Biochemist: How does a binder grip a helical surface with so many small side chains? This site on a bacterial DUF4231 domain-containing protein mixes alanines, serines and threonines with a few leucines and has charged residues at either end, so anything covering it must accommodate both hydrocarbon and polar groups.

The target sequence is: MTEEEKAFLESEINRQYQWYNRGSKLWSAVHHWSLAISALLSALATLVLKSEWIKTFVVTYRDDVAAGLAAAATLVTTLAASGGFGRKWQANRRSRGRMDQVKIDFSNPEADPQKIRENLKNIIKQHDDSIIGSTPE

The starting design, a minibinder of 63 residues, is: SLKKVVIKDLKKQIILLKKALDYDDDDNSEFIKKVIKIKQDLKKDLKEELEKEKKKKKKSKKN

A model of the two together, with the target as the first chain:
Amino acid sequence: MTEEEKAFLESEINRQYQWYNRGSKLWSAVHHWSLAISALLSALATLVLKSEWIKTFVVTYRDDVAAGLAAAATLVTTLAASGGFGRKWQANRRSRGRMDQVKIDFSNPEADPQKIRENLKNIIKQHDDSIIGSTPE
Amino acid sequence: SLKKVVIKDLKKQIILLKKALDYDDDDNSEFIKKVIKIKQDLKKDLKEELEKEKKKKKKSKKN
């Protein structure tokens, strides 16, 4: 393995790793915050329906507010489940893990550069297949 | 009643979240399970409120 080839592969491995690491963080945040918001909206809807003091104070708007909160919670939950936010998180996390394996293989002084290149190509393809399959429109 | 509609919506959301567990790792599964538990507890609270309303109506009719 030439010094030029080693530098190229190291750069590409690091770039792919950072890409998947950033994607893992992004979809983790989207996934967790969407579900946290869904739980909050459901809790607010329940509290509105449960509160006796709201019945006394603002009867006219209580049912509309509770219905709106419940509908919003259902919509957010449906988007999170259908949008595959958790699945996209897992795809990036798995691709990052596969890149860790490639880093270990690359650290071997006798590593075959053609095998490293093939593994990189396979990881990119497997990742793209995971993402494309999660967002059909 | 509207409480029954919200209970139905919570049940639907719980089913969707349980399906999502099939695709996620241990950390994500832990968070999803916490959200499921919260929604199950909210559903239970609304069912208890419906029971209180039934008892209140029955007591009011008796008077």

Structural biologist: It lays two helices, joined by a loop, across that surface. Every structure and binding effect we discuss is computed, not measured. Each design is compared with the baseline, the best one so far.

Biochemist: Take glutamine 13 to serine, with aspartate 25 to asparagine.

Structural biologist: Gln13 hydrogen-bonds to target Ser42, Thr74 and Thr77, while Asp25 bonds to target Gln90 and forms a salt bridge with Arg93. The design ranks worse, with no reliable binding pose. Serine may be too short to span those hydroxyls, and asparagine gives up the charge; either could be responsible.

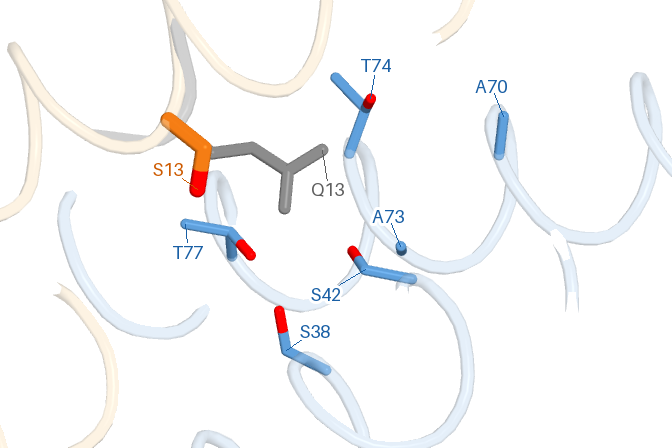
Glutamine 13 to serine, overlaid on the earlier pose near target Ser42, Thr74 and Thr77, with the old side chain gray, the new one orange and target residues blue. The close-ups each come from a single predicted structure, whose polar contacts are dashed; the discussion ignores those that don't recur across predictions.

Biochemist: What about leucine 16 to lysine and leucine 42 to lysine?

Structural biologist: Leu16 rests on target Thr77, Thr78 and Ala81, and Leu42 on target Ser42, Ala43 and Thr46. Predicted affinity is lower, and the binder cannot be placed with confidence. Burying charges against these neutral patches probably costs too much lost hydration.

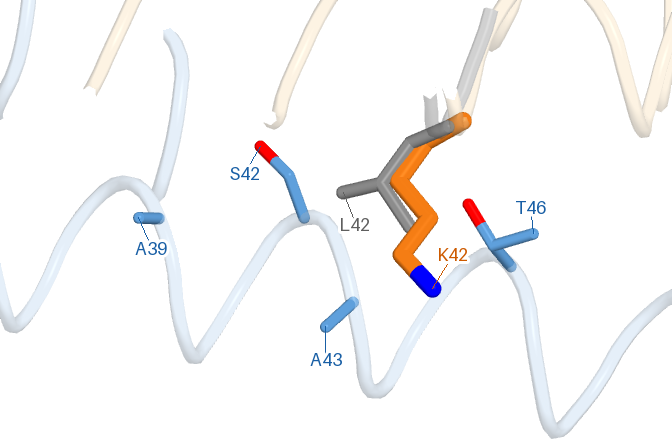
Leucine 42 to lysine, beside target Ser42, Ala43 and Thr46.

Biochemist: And aspartate 27 to asparagine, with aspartate 45 to lysine?

Structural biologist: These form salt bridges with target Arg93 and Lys50, respectively. Computed binding goes down, again without a dependable pose. Both charge pairs are removed, and the binder's Lys45 may also repel the target's lysine.

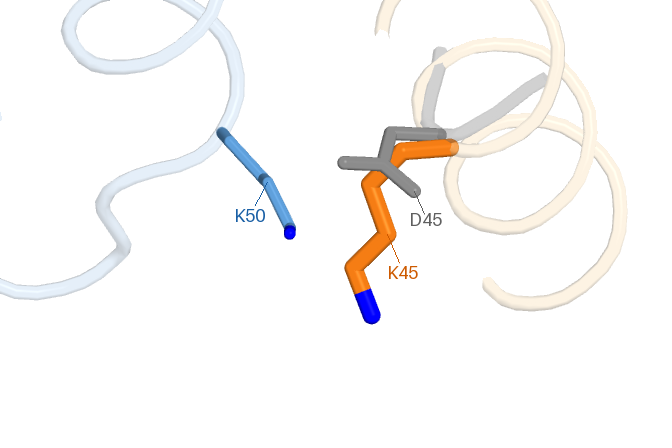
Aspartate 45 to lysine, overlaid on the earlier pose near target Lys50.

Biochemist: Leucine 2 to isoleucine changes only the branching. What happens?

Structural biologist: Leu2 touches target Leu49, Asp63 and Ala67. The design ranks better and becomes the baseline. Ile2 keeps the first two contacts, and the binder's Glu49 no longer sits close to target Glu52. Less repulsion might help, but the local contacts don't explain the gain.

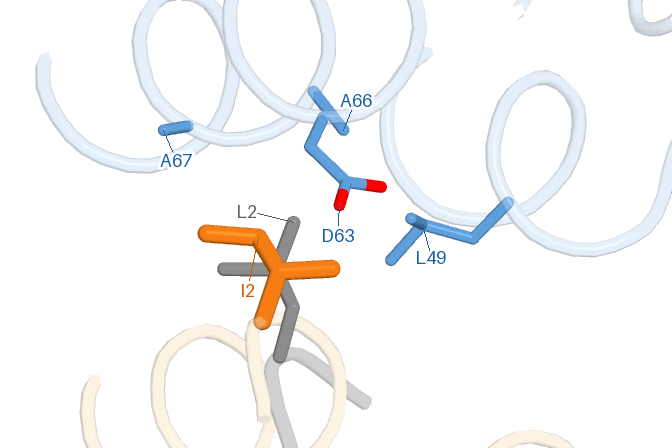
Leucine 2 to isoleucine, among target Leu49, Asp63 and Ala67.

Biochemist: Suppose we take valine 6 to methionine and glutamine 13 to phenylalanine.

Structural biologist: Val6 contacts target Leu49 and Ala70; Gln13 has its hydrogen bonds to the target's hydroxyls. Predicted affinity is far lower, and no trustworthy pose emerges. Both replacements are larger and may hold the first helix off the surface, and phenylalanine cannot supply those bonds.

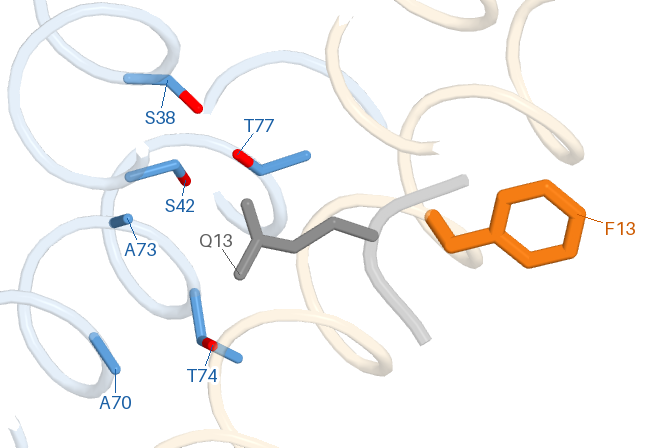
Glutamine 13 to phenylalanine, overlaid on the earlier pose near target Ser42, Thr74 and Thr77.

Biochemist: How about lysine 3 to tyrosine and lysine 4 to glutamate?

Structural biologist: Lys3 leans on target Leu49, and Lys4 has no lasting contact. The modelled interface improves, so both mutations are carried forward. Tyr3 still covers that leucine and adds hydrogen bonds to its backbone and to target Arg62. Glu4 stays clear of the target, making tyrosine the likelier contributor, though it isn't tested alone.

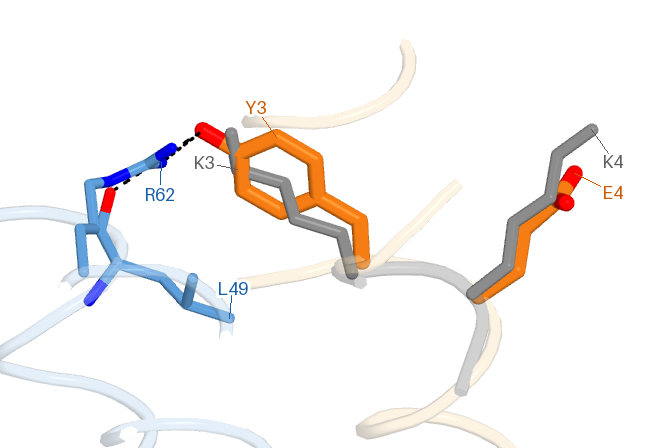
Lysine 3 to tyrosine and lysine 4 to glutamate, with target Leu49 and Arg62.

Biochemist: Then isoleucine 2 to leucine and tyrosine 3 to lysine, restoring the originals?

Structural biologist: Ile2 currently touches target Leu49, Asp63 and Ala67, and Tyr3 has the bonds just described. This ranks worse. Leu2 touches the same residues, but Lys3 loses those bonds and brings positive charge near target Arg62. Glu4 is still present, so it evidently cannot sustain the gains by itself.

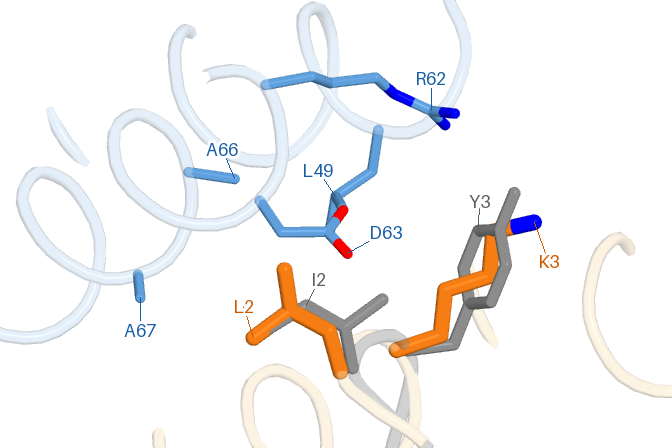
Isoleucine 2 to leucine and tyrosine 3 to lysine, near target Leu49, Arg62 and Asp63.

Biochemist: What of aspartate 9 to leucine, with alanine 20 to glutamate?

Structural biologist: Asp9 lies against target Ala70, while Ala20 makes no consistent contact. Computed binding goes up, and this is the new baseline. Leu9 covers target Ala70 and Thr74, whose methyl groups plausibly suit hydrocarbon better than a carboxylate. Glu20 reaches target Ala81 and forms a salt bridge with Arg87. Either or both could help.

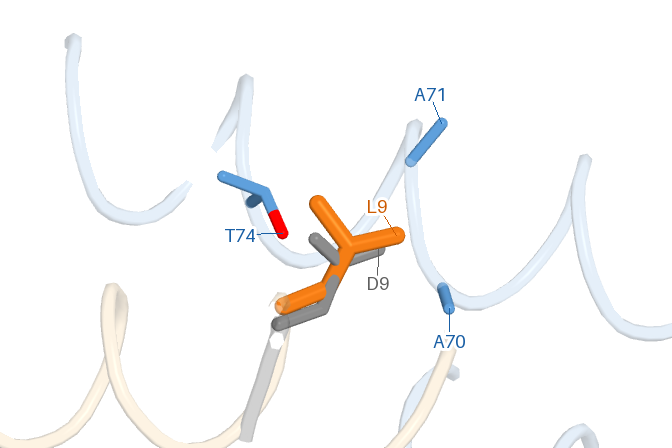
Aspartate 9 to leucine, beside target Ala70, Ala71 and Thr74.

Biochemist: Consider leucine 17 to alanine and aspartate 24 to proline.

Structural biologist: Leu17 bridges target Leu35 and Thr77; Asp24, in the loop, only grazes target Gly86 and Arg87. The modelled interface deteriorates sharply. Ala17 hardly reaches Thr77, Pro24 just brushes target Trp89 and Gln90, and nearby salt bridges to target Arg93 and Arg94 disappear. Lost packing and a reshaped loop are both plausible causes.

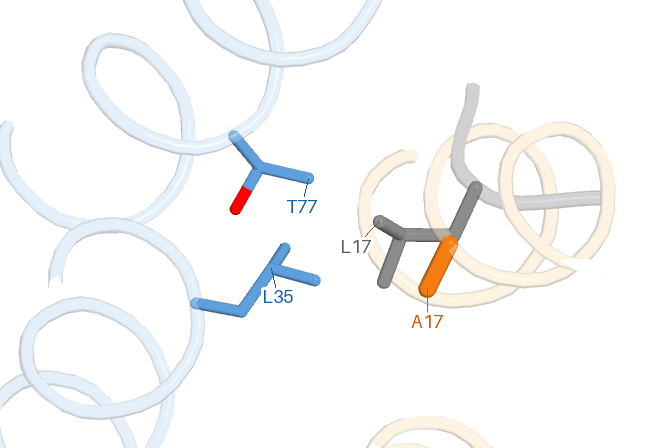
Leucine 17 to alanine, near target Leu35 and Thr77.

Biochemist: And leucine 46 to glycine, with lysine 56 to aspartate?

Structural biologist: Leu46 sits on target Thr46 and Leu49, whereas Lys56 has no regular partner. Predicted affinity is lower. Gly46 scarcely meets the target's threonine, and Asp56 stays out of contact. Glycine removes a nonpolar side chain and tends to loosen helices, so it is the likelier cause.

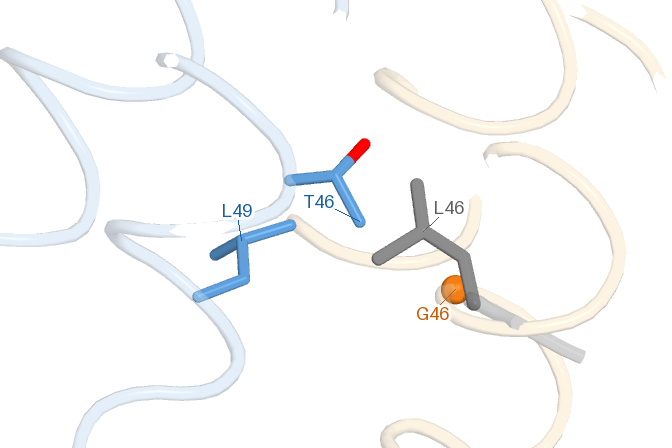
Leucine 46 to glycine, near target Thr46 and Leu49.

Biochemist: What follows from glutamine 13 to isoleucine and aspartate 45 to glutamate?

Structural biologist: In this baseline Gln13 bonds to target Ser42, Thr74 and the backbone of Ala70, and Asp45 pairs with target Lys50. The design ranks far worse. The binder shifts: Ile13 touches target Thr77 and Thr78 without hydrogen bonds, Glu45 contacts target Leu49 and Lys50 without the salt bridge, and Ile2 loses its hold on target Leu49 and Asp63. Those polar contacts may help keep the helices in register.

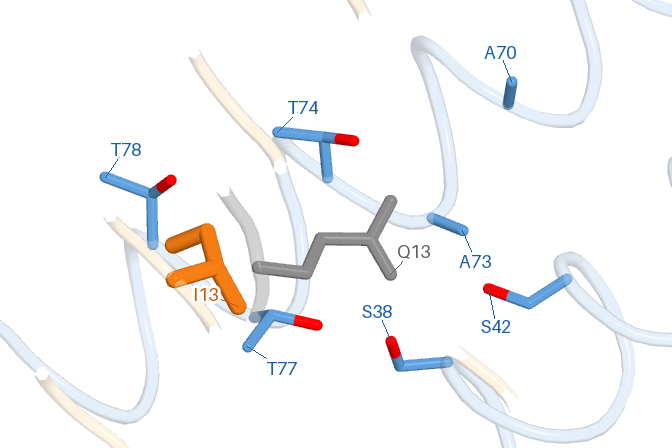
Glutamine 13 to isoleucine, among target Ser42, Ala70, Thr74, Thr77 and Thr78.

Biochemist: Now aspartate 25 to proline, leucine 42 to asparagine and lysine 56 to alanine.

Structural biologist: Asp25 now pairs with target Arg94, Leu42 rests on target Ser42, Ala43 and Thr46, and Lys56 has no steady partner. Predicted affinity is higher, and all three enter the baseline. Asn42 hydrogen-bonds to the side chain and backbone of target Ser42 while still touching Thr46. A compact polar group may suit that hydroxyl better than the long lysine tried earlier. Neither Pro25 nor Ala56 keeps a contact, though proline might stiffen the loop, so the credit is uncertain.

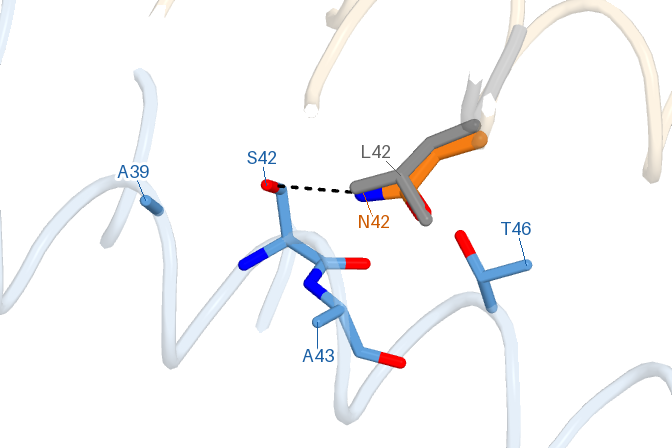
Leucine 42 to asparagine, beside target Ser42, Ala43 and Thr46.

Biochemist: How do valine 6 to phenylalanine, tyrosine 23 to tryptophan and asparagine 28 to serine fare?

Structural biologist: Val6 touches target Leu49 and Ala70, Tyr23 lies on target Arg87, and Asn28 bonds to target His31 and contacts Trp89. Computed binding goes down. Phe6 reaches target Ser42, Ala45 and Ala70 but leaves Leu49, and the binder's Leu9 loses its packing. Trp23 keeps the arginine contact, while Ser28 keeps the tryptophan but drops the hydrogen bond. Crowding at position 6 would fit the earlier methionine result too, though neither is isolated.

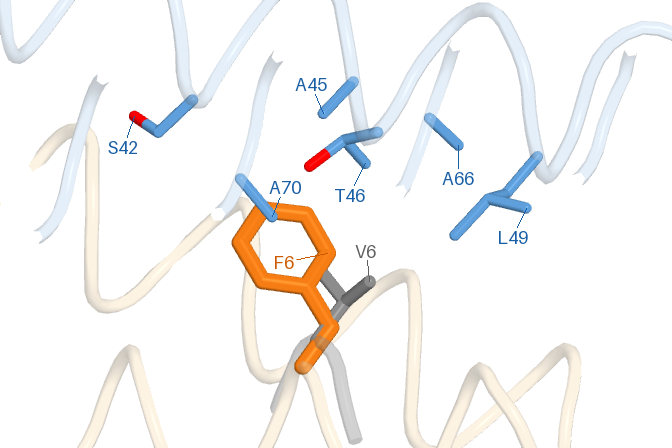
Valine 6 to phenylalanine, among target Ser42, Ala45, Leu49 and Ala70.

Biochemist: What about tyrosine 3 to phenylalanine, leucine 17 to phenylalanine and aspartate 24 to glutamate?

Structural biologist: Tyr3 covers target Leu49 and bonds to Arg62, Leu17 spans target Leu35 and Thr77, and Asp24 touches target Gln90 and pairs with Arg94. Predicted affinity is much lower, with no credible pose to inspect. Losing the tyrosine hydroxyl or overfilling the space at position 17 could each contribute.

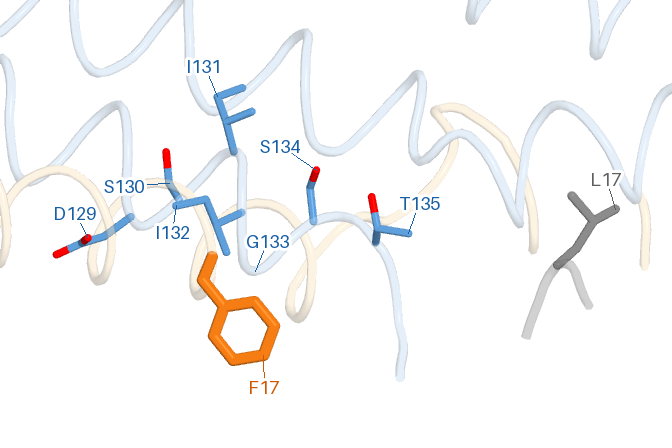
Leucine 17 to phenylalanine, overlaid on the earlier pose, with target residues Asp129 through Thr135 drawn.

Biochemist: Take leucine 10 to isoleucine, aspartate 24 to methionine, asparagine 28 to aspartate and serine 60 to histidine.

Structural biologist: Leu10 skims target Ser42, and Ser60 has no stable contact. Asp24 engages target Gln90 and Arg94, and Asn28 target His31 and Trp89. The modelled interface improves, and all four are kept. Met24 settles against target His31 and Trp89, while Asp28 touches Trp89, bonds to Gln90 and forms a salt bridge with Arg93. Ile10 makes only glancing contact and His60 nothing steady. The gain plausibly comes from covering the aromatic rings while placing an acid by the arginine, but the mutations aren't separated.

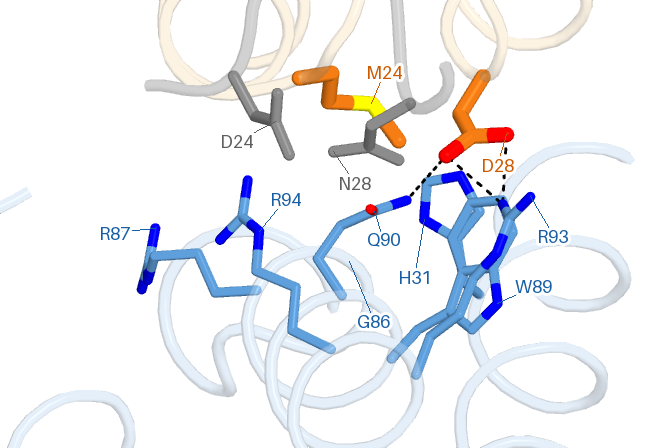
Asparagine 28 to aspartate and aspartate 24 to methionine, with target His31, Trp89, Gln90 and Arg93.

Biochemist: And lysine 39 to glycine, on its own?

Structural biologist: Lys39 hydrogen-bonds to target Ser38 and Ser42. Computed binding is essentially unchanged, so the baseline stays. Gly39 has no lasting contact, while the binder's Gln13 switches its bonds to target Ser38 and Thr77. That may compensate, or the lysine's bonds may barely repay the cost of shedding water.

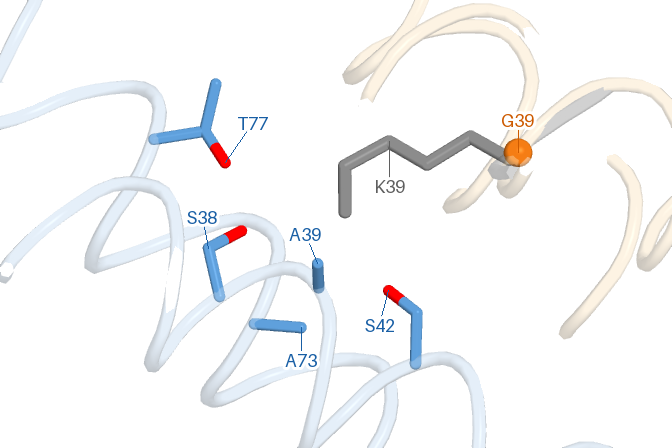
Lysine 39 to glycine, near target Ser38 and Ser42.

Biochemist: What happens with phenylalanine 31 to proline and asparagine 42 to aspartate?

Structural biologist: Phe31 lies on target His32 and Ala36; Asn42 bonds to target Ser42 and touches Thr46. The design ranks about the same and isn't adopted. Pro31 retains the histidine contact, and Asp42 keeps the serine side-chain bond and the threonine contact. So position 42 appears to tolerate a charge on a short side chain that accepts hydrogen bonds.

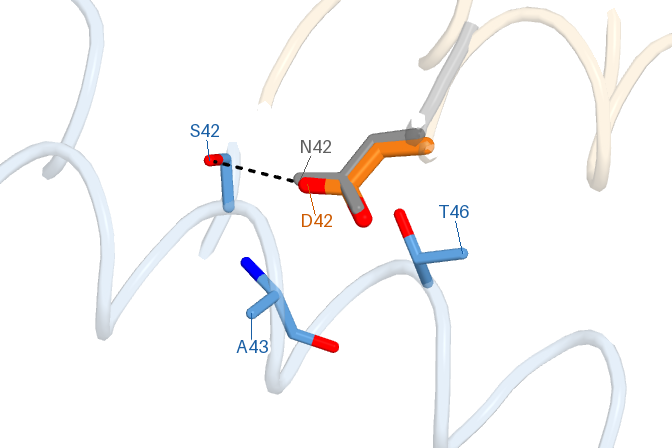
Asparagine 42 to aspartate, beside target Ser42, Ala43 and Thr46.

Biochemist: Which design comes out best overall?

Structural biologist: The baseline that introduces Met24 and Asp28. It ranks far better than the start, with a confidently predicted interface.

Its sequence is: SIYEVVIKLIKKQIILLKKELDYMPDDDSEFIKKVIKIKQDNKKDLKEELEKEKKAKKKHKKN

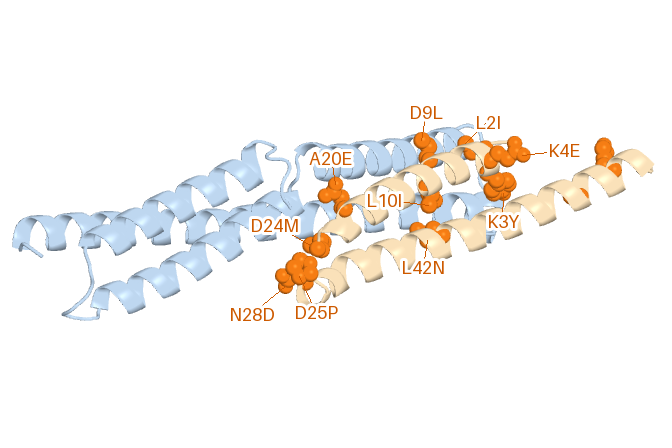
The final complex, with the target pale blue, the binder pale orange and side chains that differ from the start as orange spheres.

Biochemist: So what does this target want from a binder?

Structural biologist: The predictions favor moderately sized nonpolar side chains along the helices: the binder's Ile2, Val6 and Leu46 around target Leu49, and Leu9, Leu16 and Leu17 over the alanines and threonines. Among these they favor hydrogen-bonding groups, with Tyr3 toward target Arg62, Gln13 toward target Thr74, and a short polar residue at binder position 42 facing target Ser42. Around the loop, Met24 covers target His31 and Trp89. Acids at binder positions 20, 28 and 45 meet target Arg87, Arg93 and Lys50, whereas the binder's Lys39 looks dispensable.

Since most mutations come in groups, the cautions are inferences. The predictions disfavor replacing Gln13, enlarging Val6, swapping Leu17 for alanine or phenylalanine, stripping Leu46 to glycine, and placing lysine against the neutral patches or beside the target's positive charges.